# Reshaping a minibinder against a BON domain protein

Our target is a BON domain-containing protein from Actinomycetota, possibly just one domain of it: MTDAPGPYREESLRQALATDPRVMEQELDVSIAGDRVVISGTVPTEDRRAAVTEVARERFPDLQVDNRTIVPTLPASGGEERVT

Our starting design is an 87-residue minibinder with three helices: SIEILFFNFEITLAQFRRDPNSEDNIRYLYWLYRRFKRIIRGGAGSSGISFSSLSPRERRRLIRYYRRLIRLIARNSRRFRRALARQ

Predicted structure:
């Protein structure tokens, strides 16, 4: 059993999720209690959602991963900004 | 942190150039575009970076990257429209 302090492990995983090219998401919530990690928030694609689980398992192979992230619909109307 | 966001933009731009028809790359670039727009317009992010908290140098770089994203999206408008329509 790896017994690193919970806040350290959570921050370590948040950093891995923020920088791993398969994910690159800084706003995910990570909660580790006992042998379980819960990850929540939004990601832009199903491939990146799957990658969240992969990264968590690689980083902490002794934890059970509960991936609660969702893939929202991206609104297309945000293209009004123009370079002039 | 804003520095991680800048780093992620450069990685994603490289990925897009290698595979410009990847829906994952296209959707993530659009995701970044929306993120940069939100920061610049001063929207209340959940845990996001605020424009007012950035240094002048960070603000200039953010605007430069945002403009690059606008141009990239415009140059590839068919790809972006197609990927977003498939939601």
């Amino acid at each position: 059993m790896t017994d690193a302090p919970g806040p350290y492990r959570e921050e370590s995983l948040r950093q891995a999720l923020a920088t791993d090219p398969r994910v690159m998401e800084q706003e995910l919530d990570v909660s580790i209690a006992g042998d379980r990690v819960v990850i929540s928030g939004t990601v832009p694609t199903e491939d990146r959602r799957a990658a969240v689980t992969e990264v968590a398992r690689e980083r902490f192979p002794d934890l059970q991963v509960d991936n609660r992230t969702i893939v929202p619909t991206l609104p297309a109307s945000g293209g009004e900004e123009r370079v002039t | 942190s804003i520095e991680i966001l800048f780093f992620n933009f450069e990685i994603t731009l490289a990925q897009f150039r290698r595979d410009p028809n990847s829906e994952d790359n296209i959707r993530y670039l659009y995701w970044l575009y929306r993120r940069f727009k939100r920061i610049i317009r001063g929207g209340a992010g959940s845990s996001g970076i605020s424009f007012s908290s950035l240094s002048p140098r960070e603000r200039r770089r953010l605007i430069r990257y945002y403009r690059r994203l606008i141009r990239l999206i415009a140059r590839n408008s068919r790809r972006f429209r197609r990927a977003l329509a498939r939601q």

Let's walk around the site, which is mostly loops. The binder's first helix lies against the target's Ala18, Met24 and Gln26. Its second crosses the target's Glu25, Pro44, Thr45 and Arg48, and its tail meets the target's Thr73 and Leu74.

Every structure here is computed, so take each effect on binding as a prediction, not a measurement. We compare each variant with the running best, initially the starting design.

## 1. Positions 5, 11, 12 and 34

We begin with methionine in place of Leu5, threonine for Ile11, asparagine for Thr12 and phenylalanine for Arg34: predicted binding suffers badly. Thr11 still touches the target's Met24, Asn12 gains a hydrogen bond to its Arg48, and Phe34 covers its Pro75 and Gly78. Those contacts don't explain the drop, though threonine may be a poorer partner for a greasy methionine.

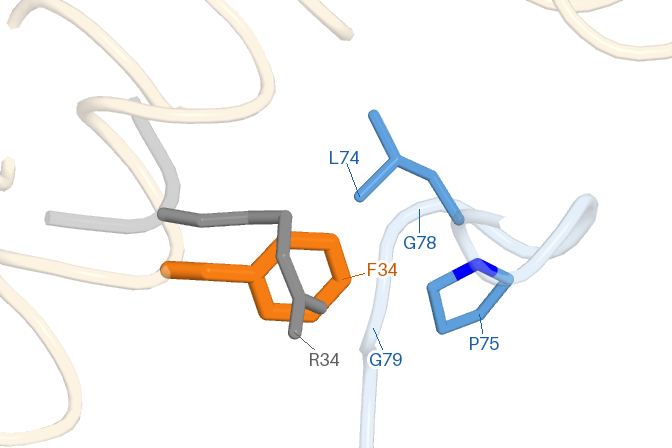
Phenylalanine (orange) in place of Arg34 (gray), near the target's Pro75 and Gly78 (blue). The close-ups each come from a single predicted structure, whose polar contacts are dashed; the description keeps to bonds found in a majority of the models.

## 2. Positions 1, 8, 12 and 71

Bearing tyrosine in place of Ser1, leucine for Asn8, methionine for Thr12 and isoleucine for Arg71, the binder is predicted to bind far less strongly. No reliable placement emerges. One suspect is Leu8, whose side chain cannot reproduce asparagine's hydrogen bond to the target's Ala18 backbone.

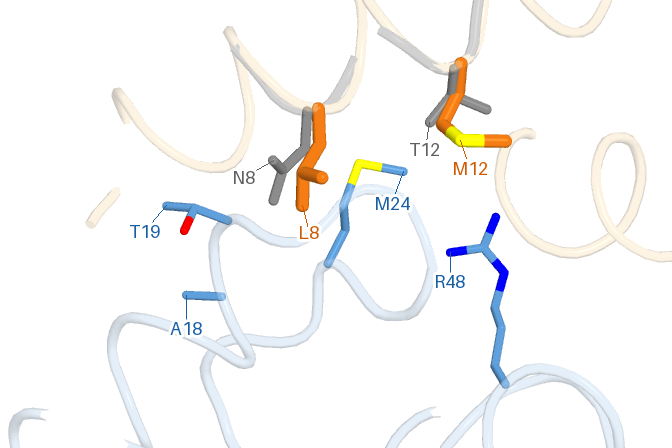
Leucine in place of Asn8 and methionine in place of Thr12, overlaid on the earlier pose by the target's Ala18 and Met24.

## 3. Positions 5, 35 and 87

Swapped into the running best, isoleucine in place of Leu5, asparagine for Arg35 and alanine for Gln87 severely impair modeled binding, leaving the pose uncertain. Beforehand, Arg35 pairs with the target's Glu25, and Gln87 rests on its Thr73 and Leu74. Shorter side chains might fall short of either patch, but we can't assign blame.

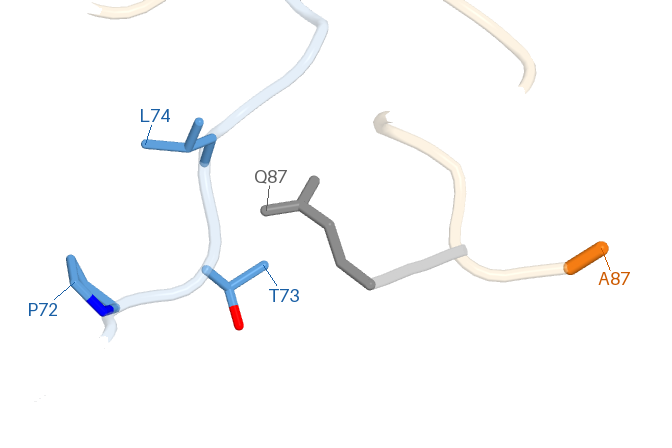
Alanine in place of Gln87, overlaid on the earlier pose by the target's Thr73 and Leu74.

## 4. Positions 8, 11 and 28

For valine in place of both Asn8 and Tyr28, with phenylalanine for Ile11, the prediction is much weaker binding and no settled pose. All three original residues surround the target's Met24, and Tyr28 hydrogen-bonds to its backbone. Short, nonpolar valines probably dismantle that arrangement.

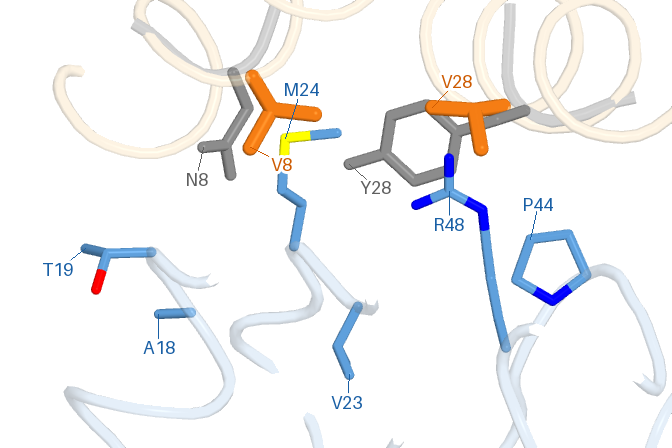
Valines in place of Tyr28 and Asn8, overlaid on the earlier pose by the target's Ala18, Met24 and Arg48.

## 5. Positions 12, 47 and 70

Now serine in place of Thr12, and alanine for both Ser47 and Ile70: this seems to help predicted binding. Ala47 settles against the target's Glu27, which serine only grazes, while Ser12 stays marginal and Ala70 has no steady target contact. Elsewhere, the binder's Lys37 gains a salt bridge to the target's Glu81. Either gain could contribute, and we carry all three substitutions forward.

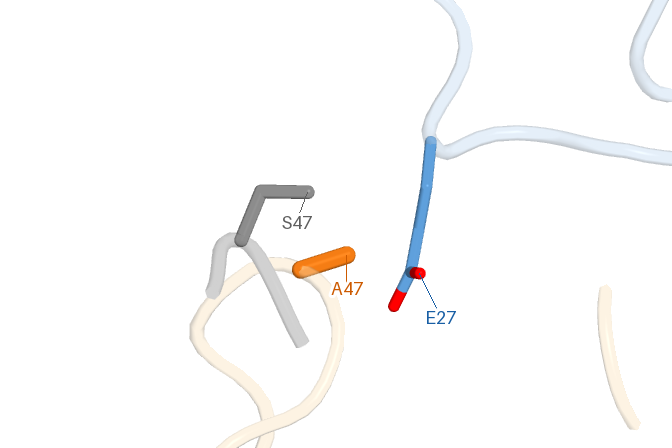
Alanine in place of Ser47, beside the target's Glu27.

## 6. Positions 12, 30 and 46

With aspartate in place of Ser12, arginine for Tyr30 and tryptophan for Ser46, the binder is expected to bind far more weakly. Its position becomes unclear. Tyr30 leans on the target's Leu74 and hydrogen-bonds to its Pro75 backbone, a double role that flexible, charged arginine may fill poorly.

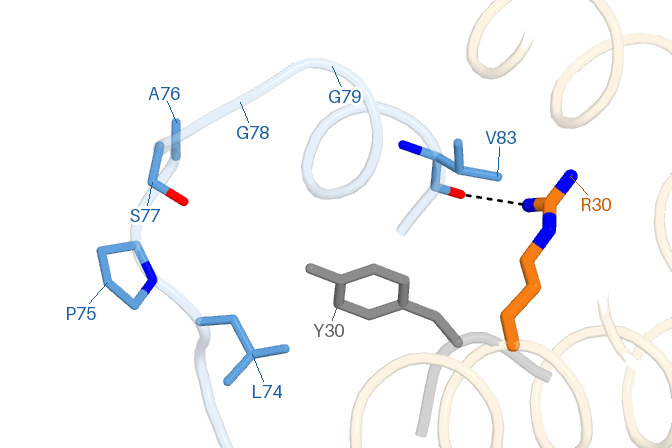
Arginine in place of Tyr30, near the target's Leu74 and Pro75.

## 7. Positions 24, 28, 33 and 35

Putting tryptophan in place of Asp24, methionine for both Tyr28 and Tyr33, and asparagine for Arg35 sharply impairs computed binding. There is no trustworthy pose to inspect. The original side chains make polar bonds to the target's Arg48, Met24, Glu81 and Glu25, respectively, so several attachments probably go at once.

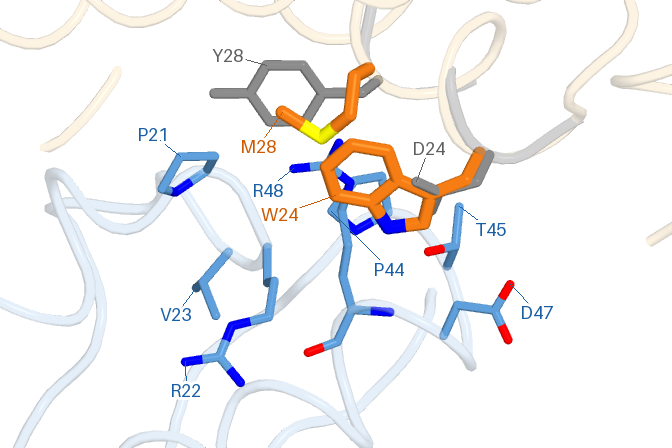
Methionine in place of Tyr28 and tryptophan in place of Asp24, overlaid on the earlier pose by the target's Pro44, Thr45 and Arg48.

## 8. Positions 8, 24 and 30

The calculation for histidine in place of Asn8, glycine for Asp24 and phenylalanine for Tyr30 gives greatly impaired binding. The binder sits differently: His8 and Gly24 have no steady partners, and Phe30 meets the target's Gln26. Losing aspartate's carboxylate and tyrosine's hydroxyl may remove bonds that fix its orientation.

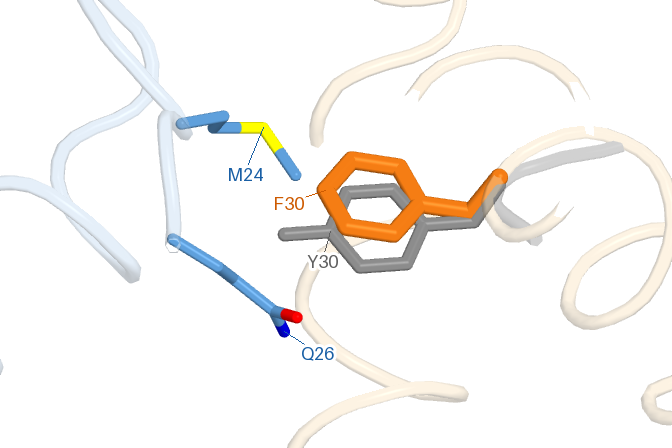
Phenylalanine in place of Tyr30, with the designs superimposed near the target's Met24 and Gln26.

## 9. Positions 35, 77 and 84

Next, glutamine in place of both Arg35 and Leu84, with proline for Ser77: predicted binding falls steeply, with no dependable pose. Leu84 offers a hydrophobic surface to the target's Leu74 and Ala76, which polar glutamine may match poorly. Proline could also disrupt the binder's third helix.

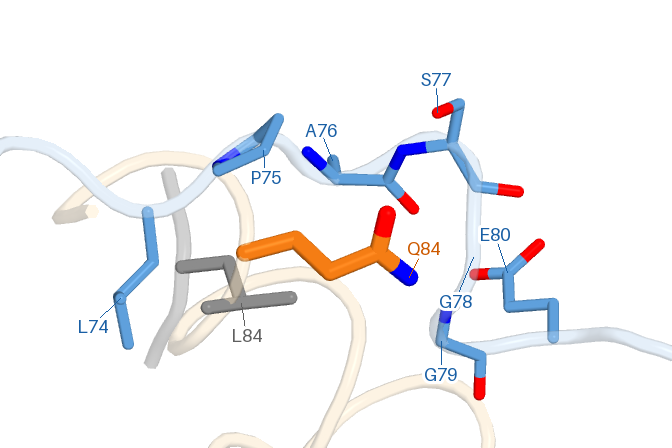
Glutamine in place of Leu84, overlaid on the earlier pose by the target's Leu74 and Ala76.

## 10. Positions 24, 34, 67 and 81

Bearing asparagine in place of Asp24, glutamine for Arg34, lysine for Arg67 and phenylalanine for Arg81, the binder has about the same predicted strength. Asn24 gives up a salt bridge to the target's Arg48 but hydrogen-bonds to its Arg48 and Thr45, and no longer puts negative charge beside its Asp47. Those effects may cancel. Gln34 still touches the target's Pro75, and we keep the running best.

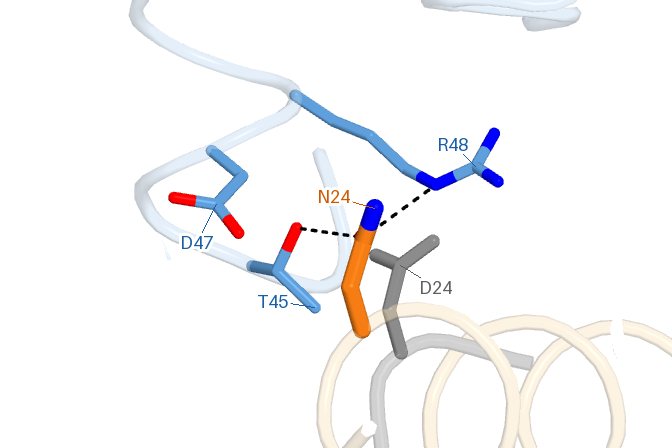
Asparagine in place of Asp24, beside the target's Thr45, Asp47 and Arg48.

## 11. Positions 24 and 30

Introduced together, leucine in place of Asp24 and glutamine for Tyr30 weaken modeled binding. The pose changes, leaving Leu24 without a steady partner and Gln30 just brushing the target's Gln26. Leucine's side chain cannot hydrogen-bond and glutamine has no ring, so the second helix plausibly loses two footholds.

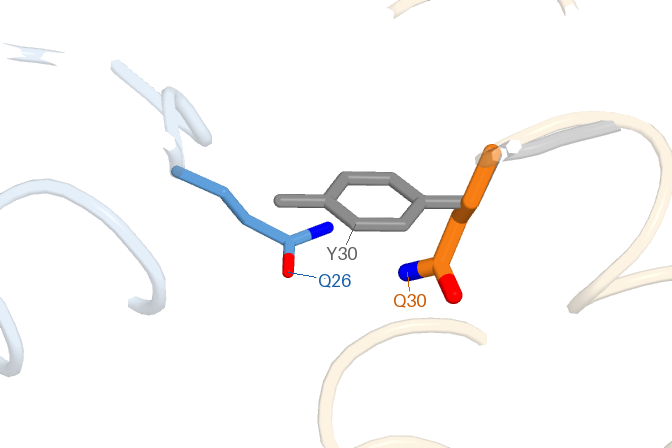
Glutamine in place of Tyr30, with the designs superimposed near the target's Gln26.

## 12. Positions 7 and 34

For arginine in place of Phe7 and leucine for Arg34, the prediction is improved binding. Phenylalanine hardly reaches the target's Thr19, whereas arginine lies against it and hydrogen-bonds to its backbone. Leu34 keeps contact with the target's Pro75, a natural nonpolar partner, and adds its Gly78. Either substitution could be responsible, and both join the running best.

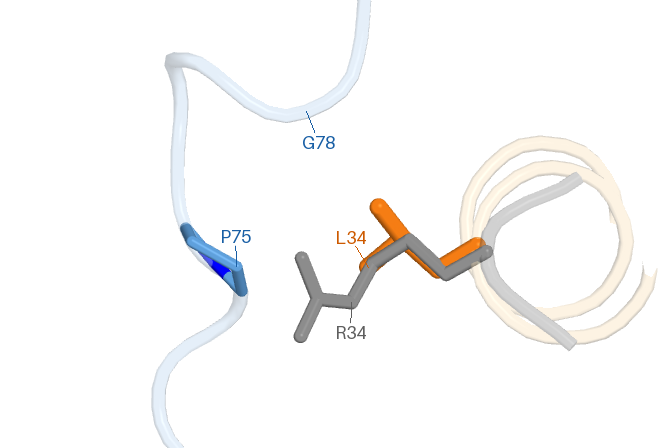
Leucine in place of Arg34, near the target's Pro75 and Gly78.

## 13. Positions 15 and 24

Take methionine in place of Gln15 and tryptophan for Asp24: this badly hurts predicted binding, and no clear pose survives. Gln15 hydrogen-bonds to the target's Pro21 backbone and Arg48, and Asp24 engages that same arginine. A bulky indole may fit poorly in this polar corner, though the two changes aren't separated here.

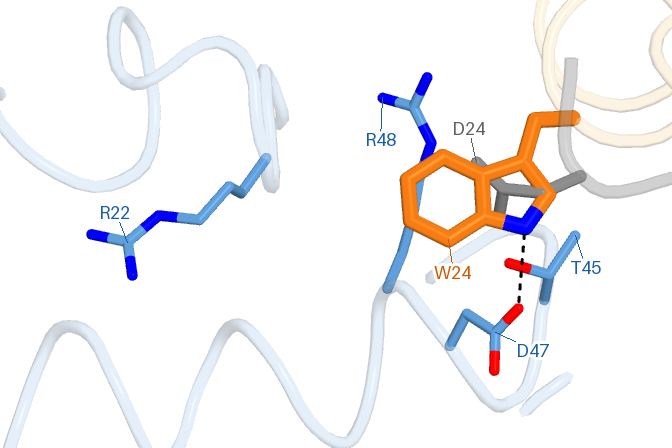
Tryptophan in place of Asp24, near the target's Thr45, Asp47 and Arg48.

## 14. Positions 5, 8 and 24

Carrying glycine in place of Leu5, isoleucine for Asn8 and leucine for Asp24, the binder is computed to bind much less strongly. We can't place it reliably. Hydrocarbon side chains presumably forfeit the hydrogen bonds to the target's Ala18 and Thr45, while glycine may loosen the binder's first helix.

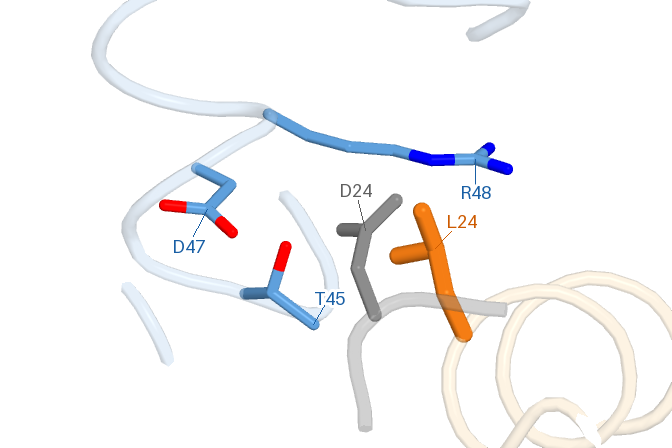
Leucine in place of Asp24, near the target's Thr45, Asp47 and Arg48.

## 15. Positions 8, 37, 47 and 67

Swapped in together, aspartate in place of Asn8, proline for Lys37, leucine for Ala47 and lysine for Arg67 greatly impair predicted binding. The pose is unresolved. Aspartate resembles asparagine but lacks its amide donor, probably needed for the target's Ala18 backbone. Proline cannot pair with the target's Glu81 and may bend the binder's second helix.

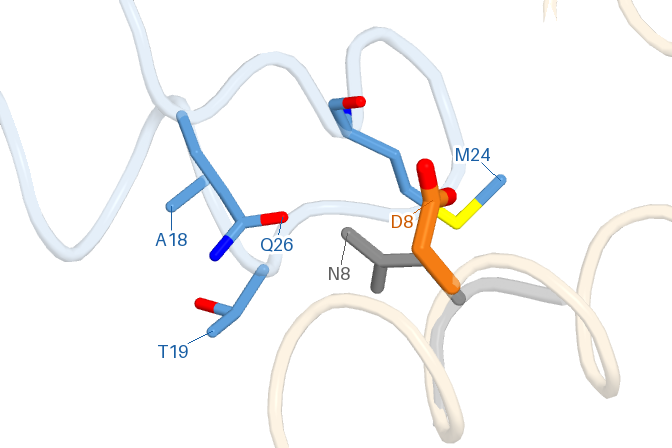
Aspartate in place of Asn8, overlaid on the earlier pose by the target's Ala18 and Met24.

## 16. Positions 35 and 67

The calculation for isoleucine in place of Arg35 and glutamate for Arg67 gives essentially unaltered binding. Ile35 loses salt bridges to the target's Glu25 and Glu27, and position 67 has no steady contact either way. Those bridges therefore look dispensable here, perhaps because water competes well for the charges. Neither substitution is kept.

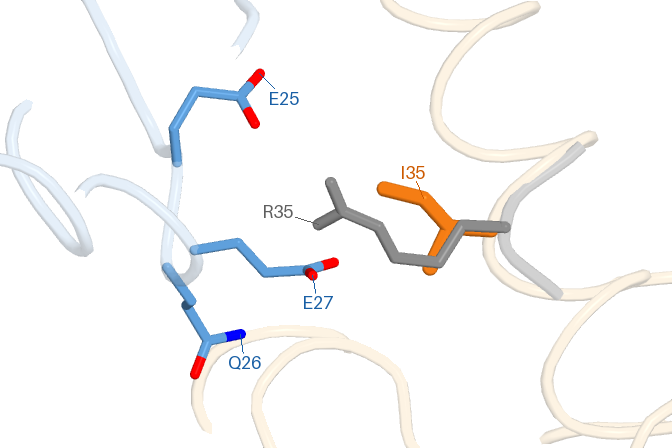
Isoleucine in place of Arg35, near the target's Glu25 and Glu27.

## 17. Positions 15, 27, 35 and 37

Now methionine in place of Gln15, leucine for Arg27, lysine for Arg35 and arginine for Lys37: predicted binding improves, and all four stay. Leu27 preserves packing against the target's Thr45, and Lys35 preserves the salt bridges. Arg37 holds the target's Gly78 backbone but lets go of its Glu81, while Met15 sheds glutamine's hydrogen bonds.

The contacts don't account for the gain. Still, Met15 is tolerated here, which points to Trp24 as the likelier problem in variant 13.

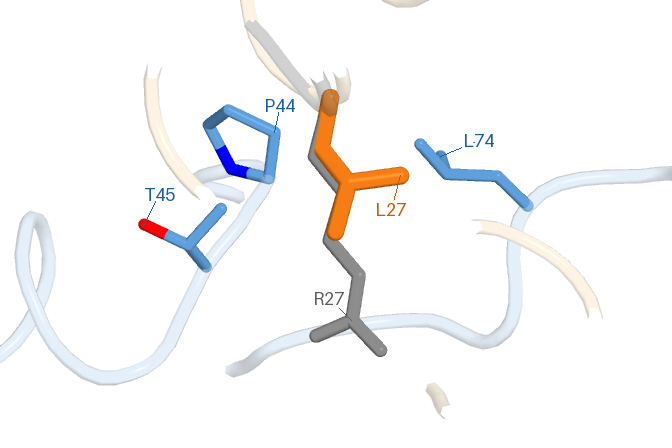
Leucine in place of Arg27, near the target's Pro44, Thr45 and Leu74.

## 18. Positions 11, 28 and 84

With leucine in place of Ile11, arginine for Tyr28 and methionine for Leu84, the binder is predicted to bind far less strongly. Leu11 and Met84 both find hydrophobic partners. Arg28, however, loses tyrosine's hold on the target's Met24, bonds to its Pro21 backbone instead, and brings positive charge beside its Arg48. Repulsion and lost packing are plausible causes.

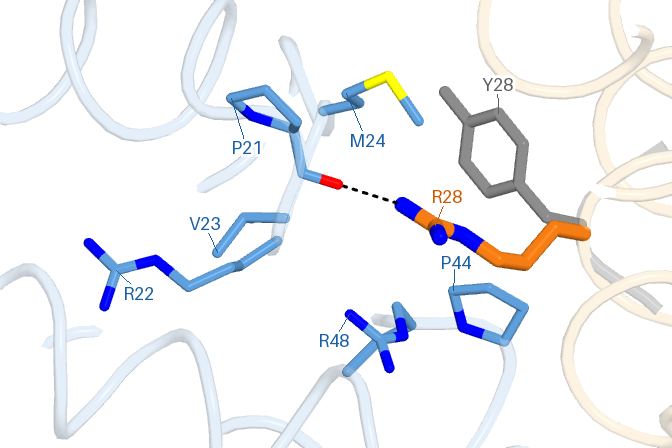
Arginine in place of Tyr28, near the target's Pro21, Met24 and Arg48.

## 19. Positions 6, 31 and 84

Swapped into the running best, leucine in place of Phe6, asparagine for Trp31 and phenylalanine for Leu84 impair modeled binding. Trp31 spans the target's Glu25, Thr42, Pro44 and Leu74, hydrogen-bonding to the glutamate; Asn31 reaches only the last two. Leu6 has no steady target contact and Phe84 still meets the target's Ala76, so the missing indole is the likeliest cause.

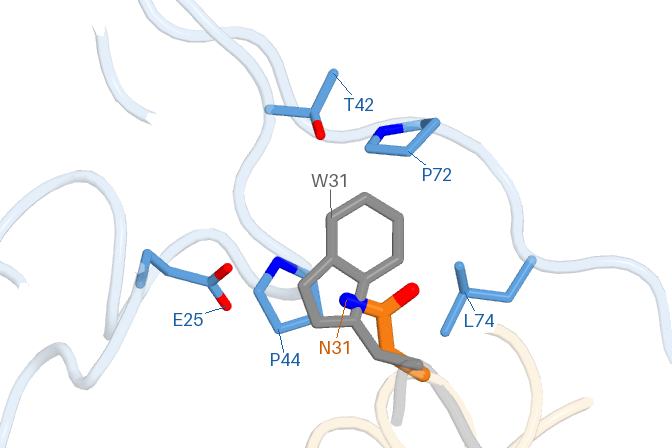
Asparagine in place of Trp31, near the target's Glu25, Thr42, Pro44 and Leu74.

## What this target wants from a binder

The overall best is variant 17, predicted to bind far better than the start: SIEILFRNFEISLAMFRRDPNSEDNILYLYWLYLKFRRIIRGGAGSAGISFSSLSPRERRRLIRYYRRLARLIARNSRRFRRALARQ

Its substitutions are Arg7, Ser12, Met15, Leu27, Leu34, Lys35, Arg37, Ala47 and Ala70.

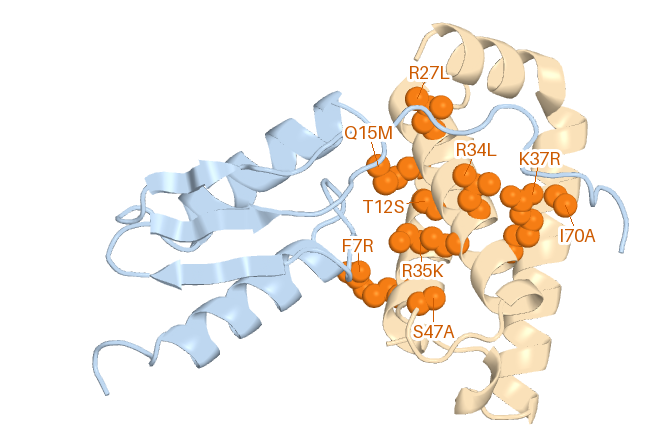
The final complex, with the target pale blue, the binder pale orange and side chains that differ from the start as orange spheres.

So what should you take away? The substitutions come in groups, so each residue's role is an inference. The predictions favor hydrogen bonds to the target's exposed backbone, supported by aromatic packing. Keep Asn8 for the target's Ala18, and Tyr28 with a hydrophobic Ile11 around its Met24. Keep Tyr30 along the target's Leu74 and Pro75, and the broad ring of Trp31 between its loops. Position 24 appears to need a small polar side chain, aspartate or asparagine, facing the target's Thr45 and Arg48.

Around that core, the predictions favor Arg7 together with Leu34, and the best design retains the tail contacts of Leu84 and Gln87. Position 35 can do without its charge. The predictions argue against replacing Asn8 or the central aromatics, putting glycine or hydrophobic bulk at position 24, placing positive charge beside the target's Arg48, and introducing proline into the binder's helices.